A binder for this site on NadR, a transcription repressor from Staphylococcaceae, had to cover a hydrophobic surface rich in methionine, leucine and phenylalanine while accommodating the charged side chains and backbone groups around it. All structures and outcomes here came from computation, not from an assay.

Target sequence: MSQADERREEIVELLKMTSEPIKGSELSQRFGVSRQIIVKDISHLKTKDYAINSTSKGYFLDIEPQGKAHKRLIMCQHDFDEMEKELSIIVENGAMVDDVSVEHPVYGNIRAELMIETQEDITTFIEEMTKFKGTMLAKLTDGFHLHTISADTEKILENAIADLEQQGFIANTEEIVE

Starting binder, an acidic three-helix protein of 65 residues: GPDDFDFDEEFEEFLDAAQEFMDDGDFSAAIVMAIYFLQNYGDEFDEEQEEEFFDVLQEIQDYMN

Here is the predicted structure of the unmutated complex.
Amino acid sequence: MSQADERREEIVELLKMTSEPIKGSELSQRFGVSRQIIVKDISHLKTKDYAINSTSKGYFLDIEPQGKAHKRLIMCQHDFDEMEKELSIIVENGAMVDDVSVEHPVYGNIRAELMIETQEDITTFIEEMTKFKGTMLAKLTDGFHLHTISADTEKILENAIADLEQQGFIANTEEIVE
Amino acid sequence: GPDDFDFDEEFEEFLDAAQEFMDDGDFSAAIVMAIYFLQNYGDEFDEEQEEEFFDVLQEIQDYMN
Repeated sequence: MSQADERREEIVELLKMTSEPIKGSELSQRFGVSRQIIVKDISHLKTKDYAINSTSKGYFLDIEPQGKAHKRLIMCQHDFDEMEKELSIIVENGAMVDDVSVEHPVYGNIRAELMIETQEDITTFIEEMTKFKGTMLAKLTDGFHLHTISADTEKILENAIADLEQQGFIANTEEIVE
Repeated sequence: GPDDFDFDEEFEEFLDAAQEFMDDGDFSAAIVMAIYFLQNYGDEFDEEQEEEFFDVLQEIQDYMN
């Protein structure tokens, strides 16, 4: 990763951390580069689909629901009724659950987008999952599935995975036949 | 009675639940249920049930797009 790539990542993190615009001169001073370099950095970030607004008061990022910059694919295994606990561990560490999927040998990848980031999101999703009152859901056990989880830092992902592993939610990949 | 398992009834219950989720717009919930159902009962499908199961999944995914 180049110094410019590292600087651009830091610019995004700064814009995410504040609700107020940041002036280009402030970024120039902070990173020790010319204003012209900051302008090029912002232009580059806009080509990467960051919703950065350039105004007379500075730069700001429109915050909208979308996956975070750092991602990890994890394989989980647990009973259906343990789903809320699994999701809570991930969210309490500061990570987002982007999706759930399973790979089927004939039909391919079966995937649902979740974008679960808060406890409120979890509560809503679990209420949706449990509104059907038939006995079928109560019988579902022991599912292997994949999650894409995302976070603002790799450390958050590392911590979430460690907690999931400690509580027995991570599938033992050595027991899974490809 | 003991051993009251009837897969045809379980499959119909899945179809009913999937329809309820779709009617309410809870498409992600429907897919998650389908994933667990497939992993618990995938070996029980006859050919027609397997085709119908994956047709339902396709329908749910079409609504999500």

Each design was built on and compared with the baseline, the best design up to that point.

M33L changed a methionine in the binder's second helix that lay against target Met136 and Leu137. Predicted binding was about the same, and the edit was not kept. Leucine reached both partners, apparently an adequate hydrophobic substitute.

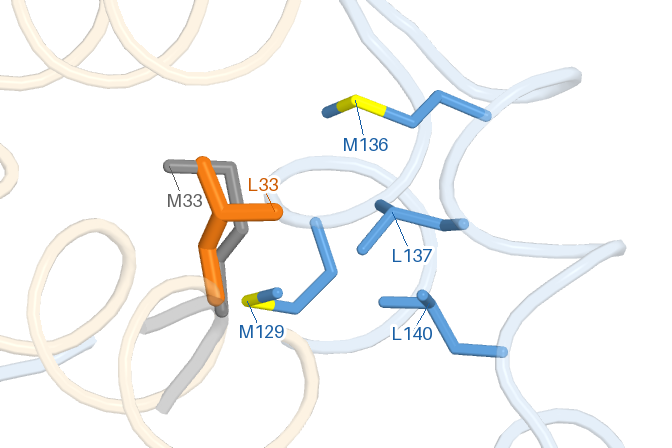
M33L near target Met136 and Leu137, with the old binder laid onto the new pose, the old side chain gray, the new one orange and target residues blue. Each close-up shows one of several predicted models, with close polar atoms joined by dashes; some don't hold up in repeat predictions, and the text doesn't count them.

S28M replaced a second-helix serine that hydrogen-bonded to the backbone of target Glu113. The modelled interface deteriorated. Methionine touched target Leu114 and Phe125, but this packing probably could not repay the loss of the hydrogen bond and of contacts elsewhere.

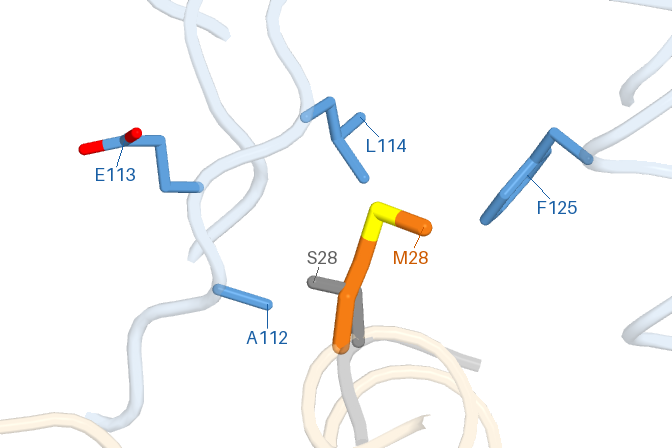
S28M with target Glu113, Leu114 and Phe125.

In the first helix, A17L enlarged an alanine resting on target Phe132. Predicted affinity held level, so alanine stayed. Leucine also reached target Met136, suggesting that extra hydrophobic contact here was worth little.

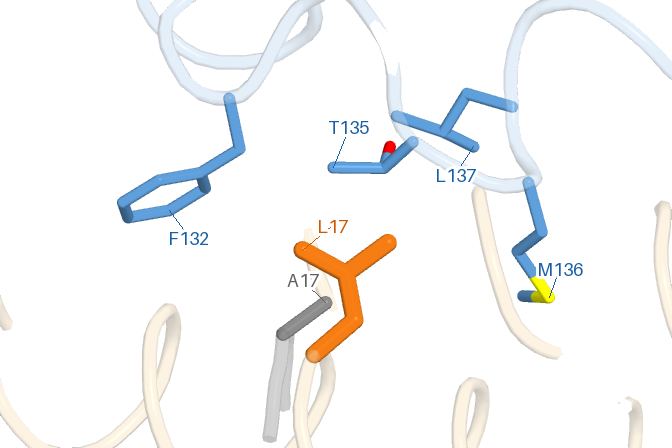
A17L beside target Phe132 and Met136.

F54A removed a third-helix ring that contacted target His104 and Tyr107. Predicted binding was stronger, and this design became the baseline. Alanine still touched Tyr107, which now also met binder Leu38 and Phe53, while binder Ile31 gained target Ile110. The bulky ring may have kept its neighbours from settling against the target.

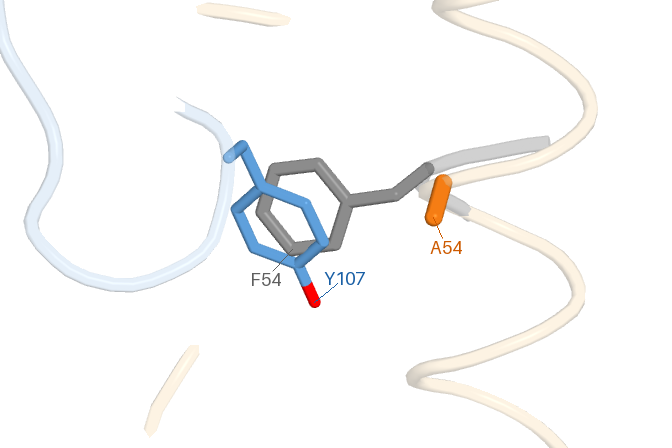
F54A beside target Tyr107, with the old binder laid onto the new pose.

E20F put a ring in place of a first-helix glutamate lying against target Phe132. The modelled interface was no better or worse, and the baseline stood. Phenylalanine met target Lys131 and Phe132, and binder Glu13 gained hydrogen bonds to the target backbone, all without evident benefit.

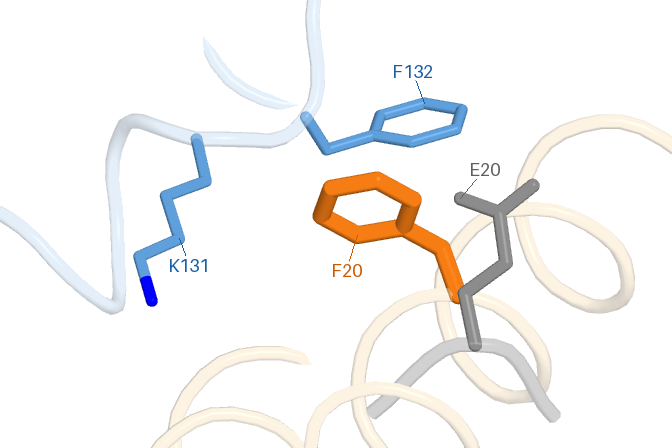
E20F with target Lys131 and Phe132.

F45R introduced a charge at a binder loop position where phenylalanine only grazed target Tyr107. Predicted affinity fell. Arginine was equally marginal; binder Glu50 gained a hydrogen bond to Tyr107, while binder Tyr41 lost target Leu140. The direct contacts explained little, though the phenylalanine may have supported the binder's own fold.

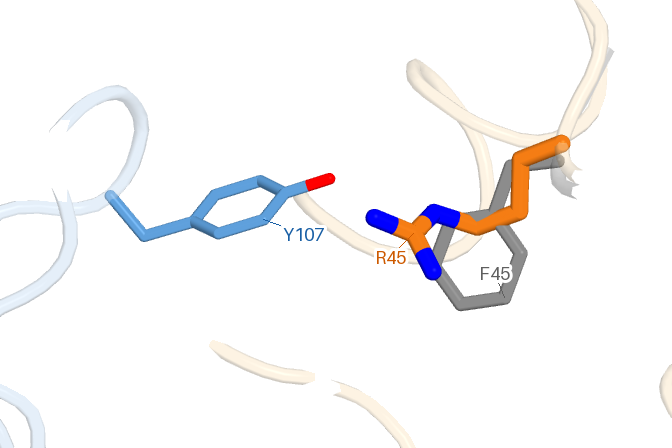
F45R near target Tyr107.

E20D shortened the binder glutamate next to target Phe132. With predicted binding essentially unchanged, the edit was set aside. Aspartate kept the contact, so side-chain length seemed unimportant.

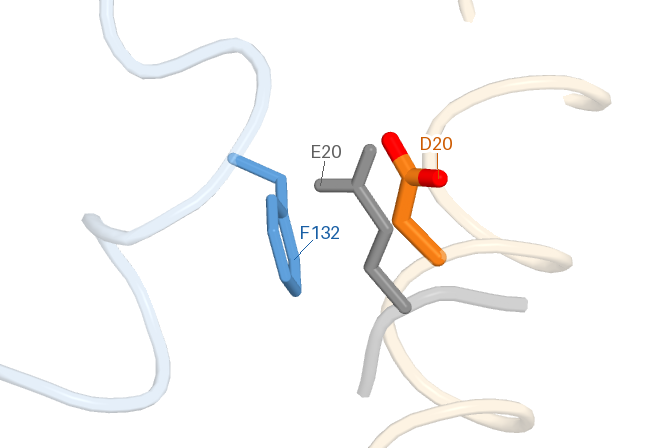
E20D beside target Phe132.

E20W exchanged the same glutamate, on target Phe132, for the largest aromatic residue. Predicted affinity stayed about level, and glutamate remained. Tryptophan touched target Lys131 and Phe132; binder Glu13 gained contacts, but binder Phe21 lost Phe132 and binder Asp26 lost its salt bridge. Gains and losses may have cancelled, or the position may simply have been permissive.

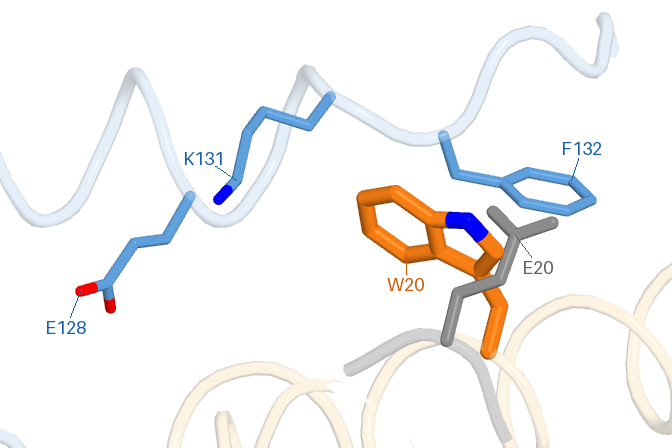
E20W with target Glu128, Lys131 and Phe132.

D26Y replaced a binder loop aspartate that formed a salt bridge with target Lys131 but sat near the like charge of target Glu128. The modelled interface was comparable, leaving the baseline in place. Tyrosine lay against target Glu128 and Phe132. Removing a repulsion along with an attraction plausibly made an even trade.

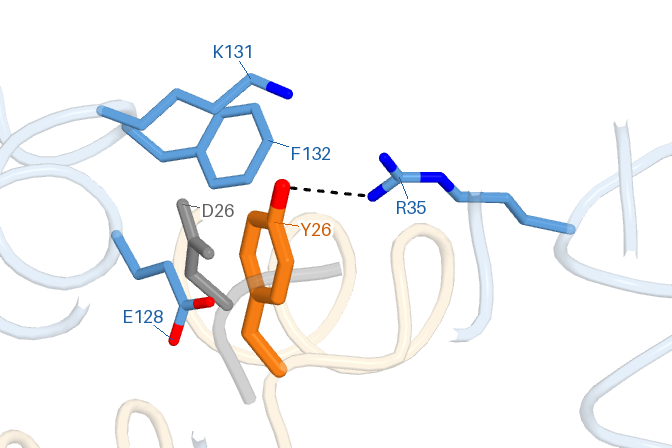
D26Y among target Arg35, Glu128, Lys131 and Phe132.

F53E placed an acid in the third helix, where phenylalanine had rested on target Tyr107. Predicted binding was far weaker. The binder could not be placed reliably, so no new contacts could be assigned. A charge at this hydrophobic position probably disrupted the packing around Tyr107, the binder's own core, or both.

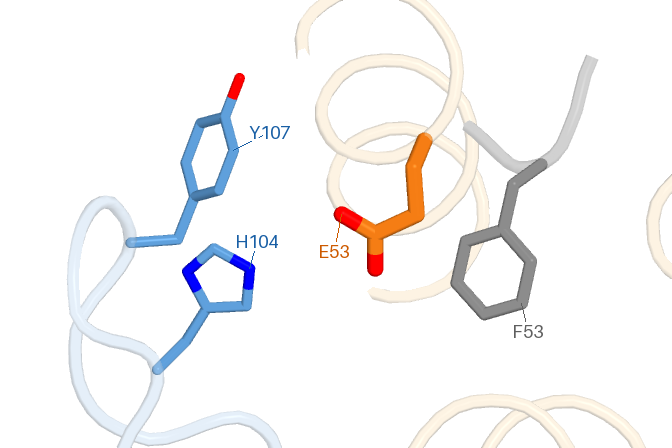
F53E with target His104 and Tyr107.

A29H enlarged a second-helix alanine whose only target partner was Met129. Predicted affinity rose, and the baseline became A29H/F54A. Histidine retained Met129, reached target Ser56, Phe125 and Glu128, and hydrogen-bonded to Glu128. Nearby, binder Phe27 gained target Val39. A ring with polar nitrogens seemed well suited to this boundary between hydrophobic and charged surface.

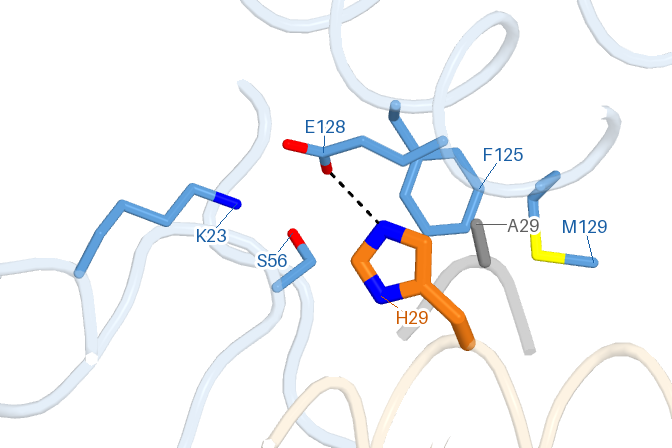
A29H among target Ser56, Phe125, Glu128 and Met129.

F37I swapped a second-helix ring on target Met136 for a branched side chain. The result was weaker predicted binding. Isoleucine still touched Met136, but binder Met33 lost that residue and binder Val32 lost target Met83. Despite new contacts near the binder's N-terminus, the change appeared to loosen the central helix's fit.

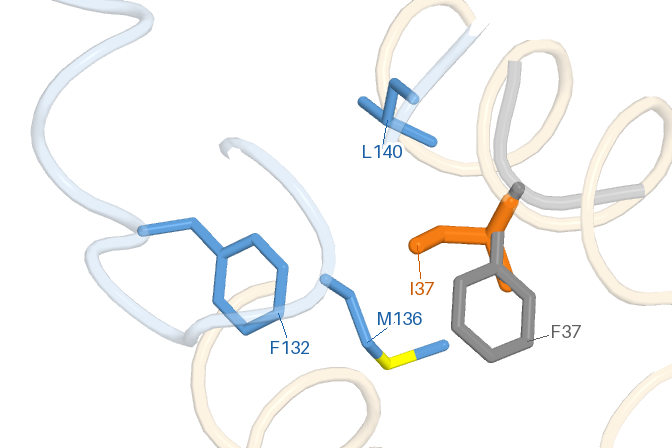
F37I with target Phe132, Met136 and Leu140.

Y36W changed a second-helix tyrosine that hydrogen-bonded to target His78 and sat among target Phe80, Met83, Leu140 and Gly143. The modelled interface improved, and the edit joined the baseline. Tryptophan kept those neighbours, bonded to the His78 backbone and added packing against target His78 and His145. The larger ring likely filled the pocket better while still supplying a hydrogen-bond donor.

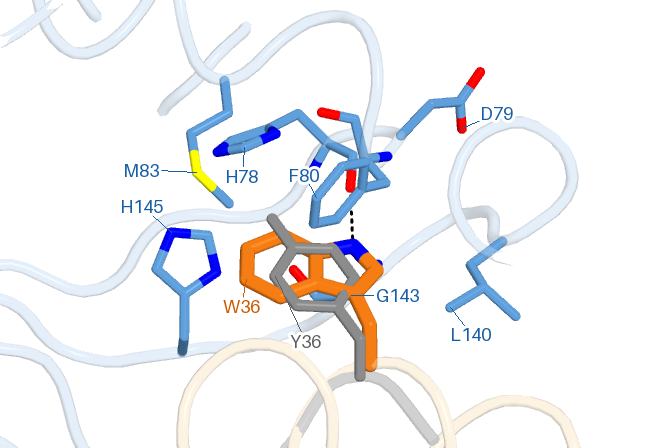
Y36W among target His78, Phe80, Met83, Leu140 and His145.

E20D was then tried on this baseline, again shortening the glutamate on target Phe132. Predicted affinity hardly moved, and the edit was dropped. Aspartate made the same contact, consistent with a tolerant position.

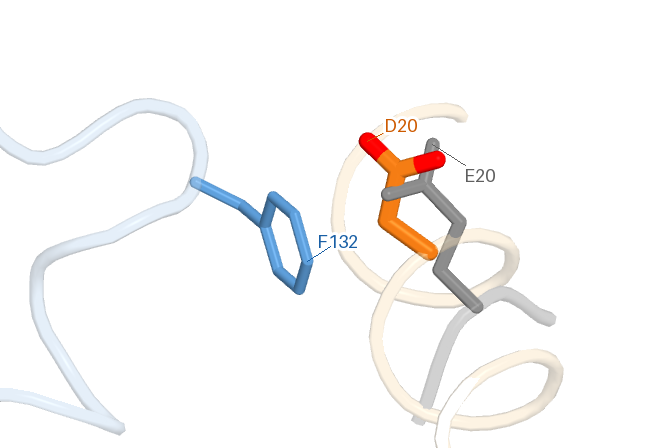
E20D next to target Phe132.

N65D made an acid of the binder's terminal asparagine, which only brushed target Lys46. Predicted binding remained similar, so asparagine stayed. Aspartate scarcely engaged the lysine either, perhaps because a chain end is too mobile to hold a charge pair.

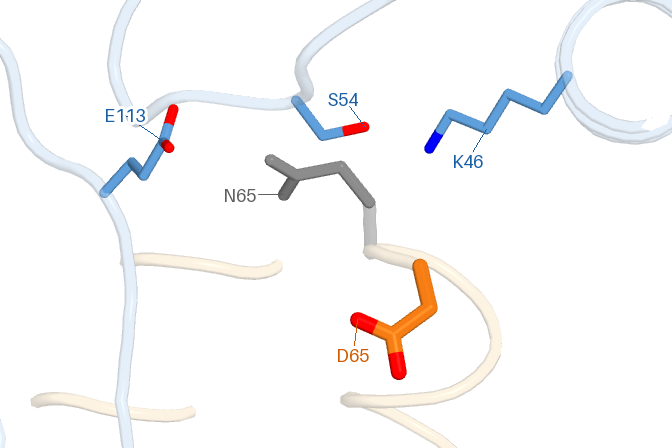
N65D near target Lys46, Ser54 and Glu113.

F21I altered a first-helix phenylalanine that contacted target Met129 and Phe132. The modelled interface deteriorated. Isoleucine found no stable partner on the target, and binder Gln39 lost its packing against target Phe144. The shorter side chain probably lacked the ring's reach.

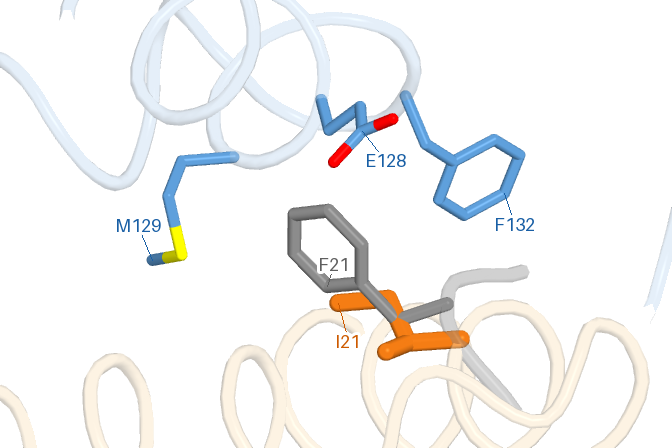
F21I with target Glu128, Met129 and Phe132.

E50Q neutralized a third-helix glutamate at the fringe of target Tyr107. There was no clear change in predicted affinity, and the edit was not adopted. Glutamine remained just as peripheral, suggesting that this charge mattered little.

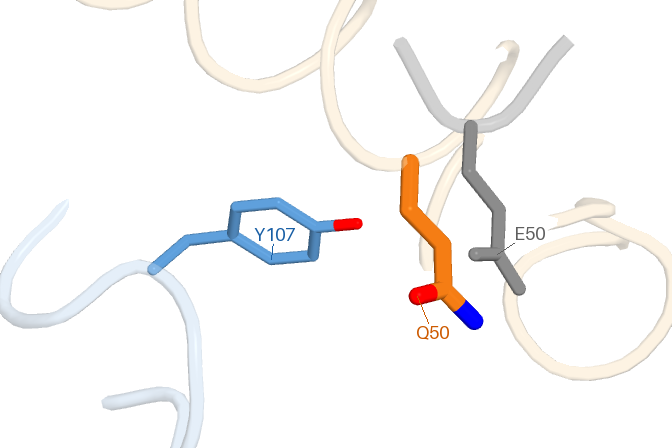
E50Q near target Tyr107.

The best design overall was A29H/Y36W/F54A, with far stronger predicted binding than the start.

Final sequence: GPDDFDFDEEFEEFLDAAQEFMDDGDFSHAIVMAIWFLQNYGDEFDEEQEEEFADVLQEIQDYMN

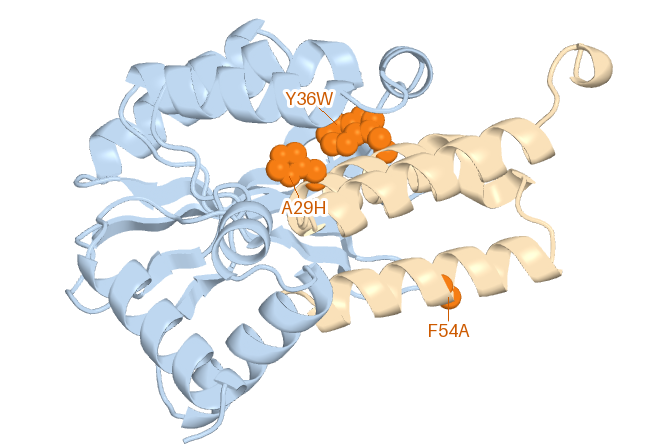
The final complex, with the target pale blue, the binder pale orange and the A29H/Y36W/F54A side chains as orange spheres.

The predictions favored a binder whose second helix carried the interface: tryptophan at 36 in the pocket by target His78 and Phe80, histidine at 29 to pack and hydrogen-bond at target Glu128, and serine at 28 to bond with the target backbone. Binder Ile31, Val32 and Ile35 supplied hydrophobic contact but were never varied, while position 33 accepted methionine or leucine. Around target Tyr107, the preferred binder pairing was a small alanine at 54 beside phenylalanine at 53. The edits at binder positions 17, 20, 26, 50 and 65 offered no predicted gain, even when they added contacts. The changes to avoid, by these predictions, were methionine at 28, isoleucine in place of the rings at 21 and 37, and a charge in place of phenylalanine at 45 or, above all, at 53.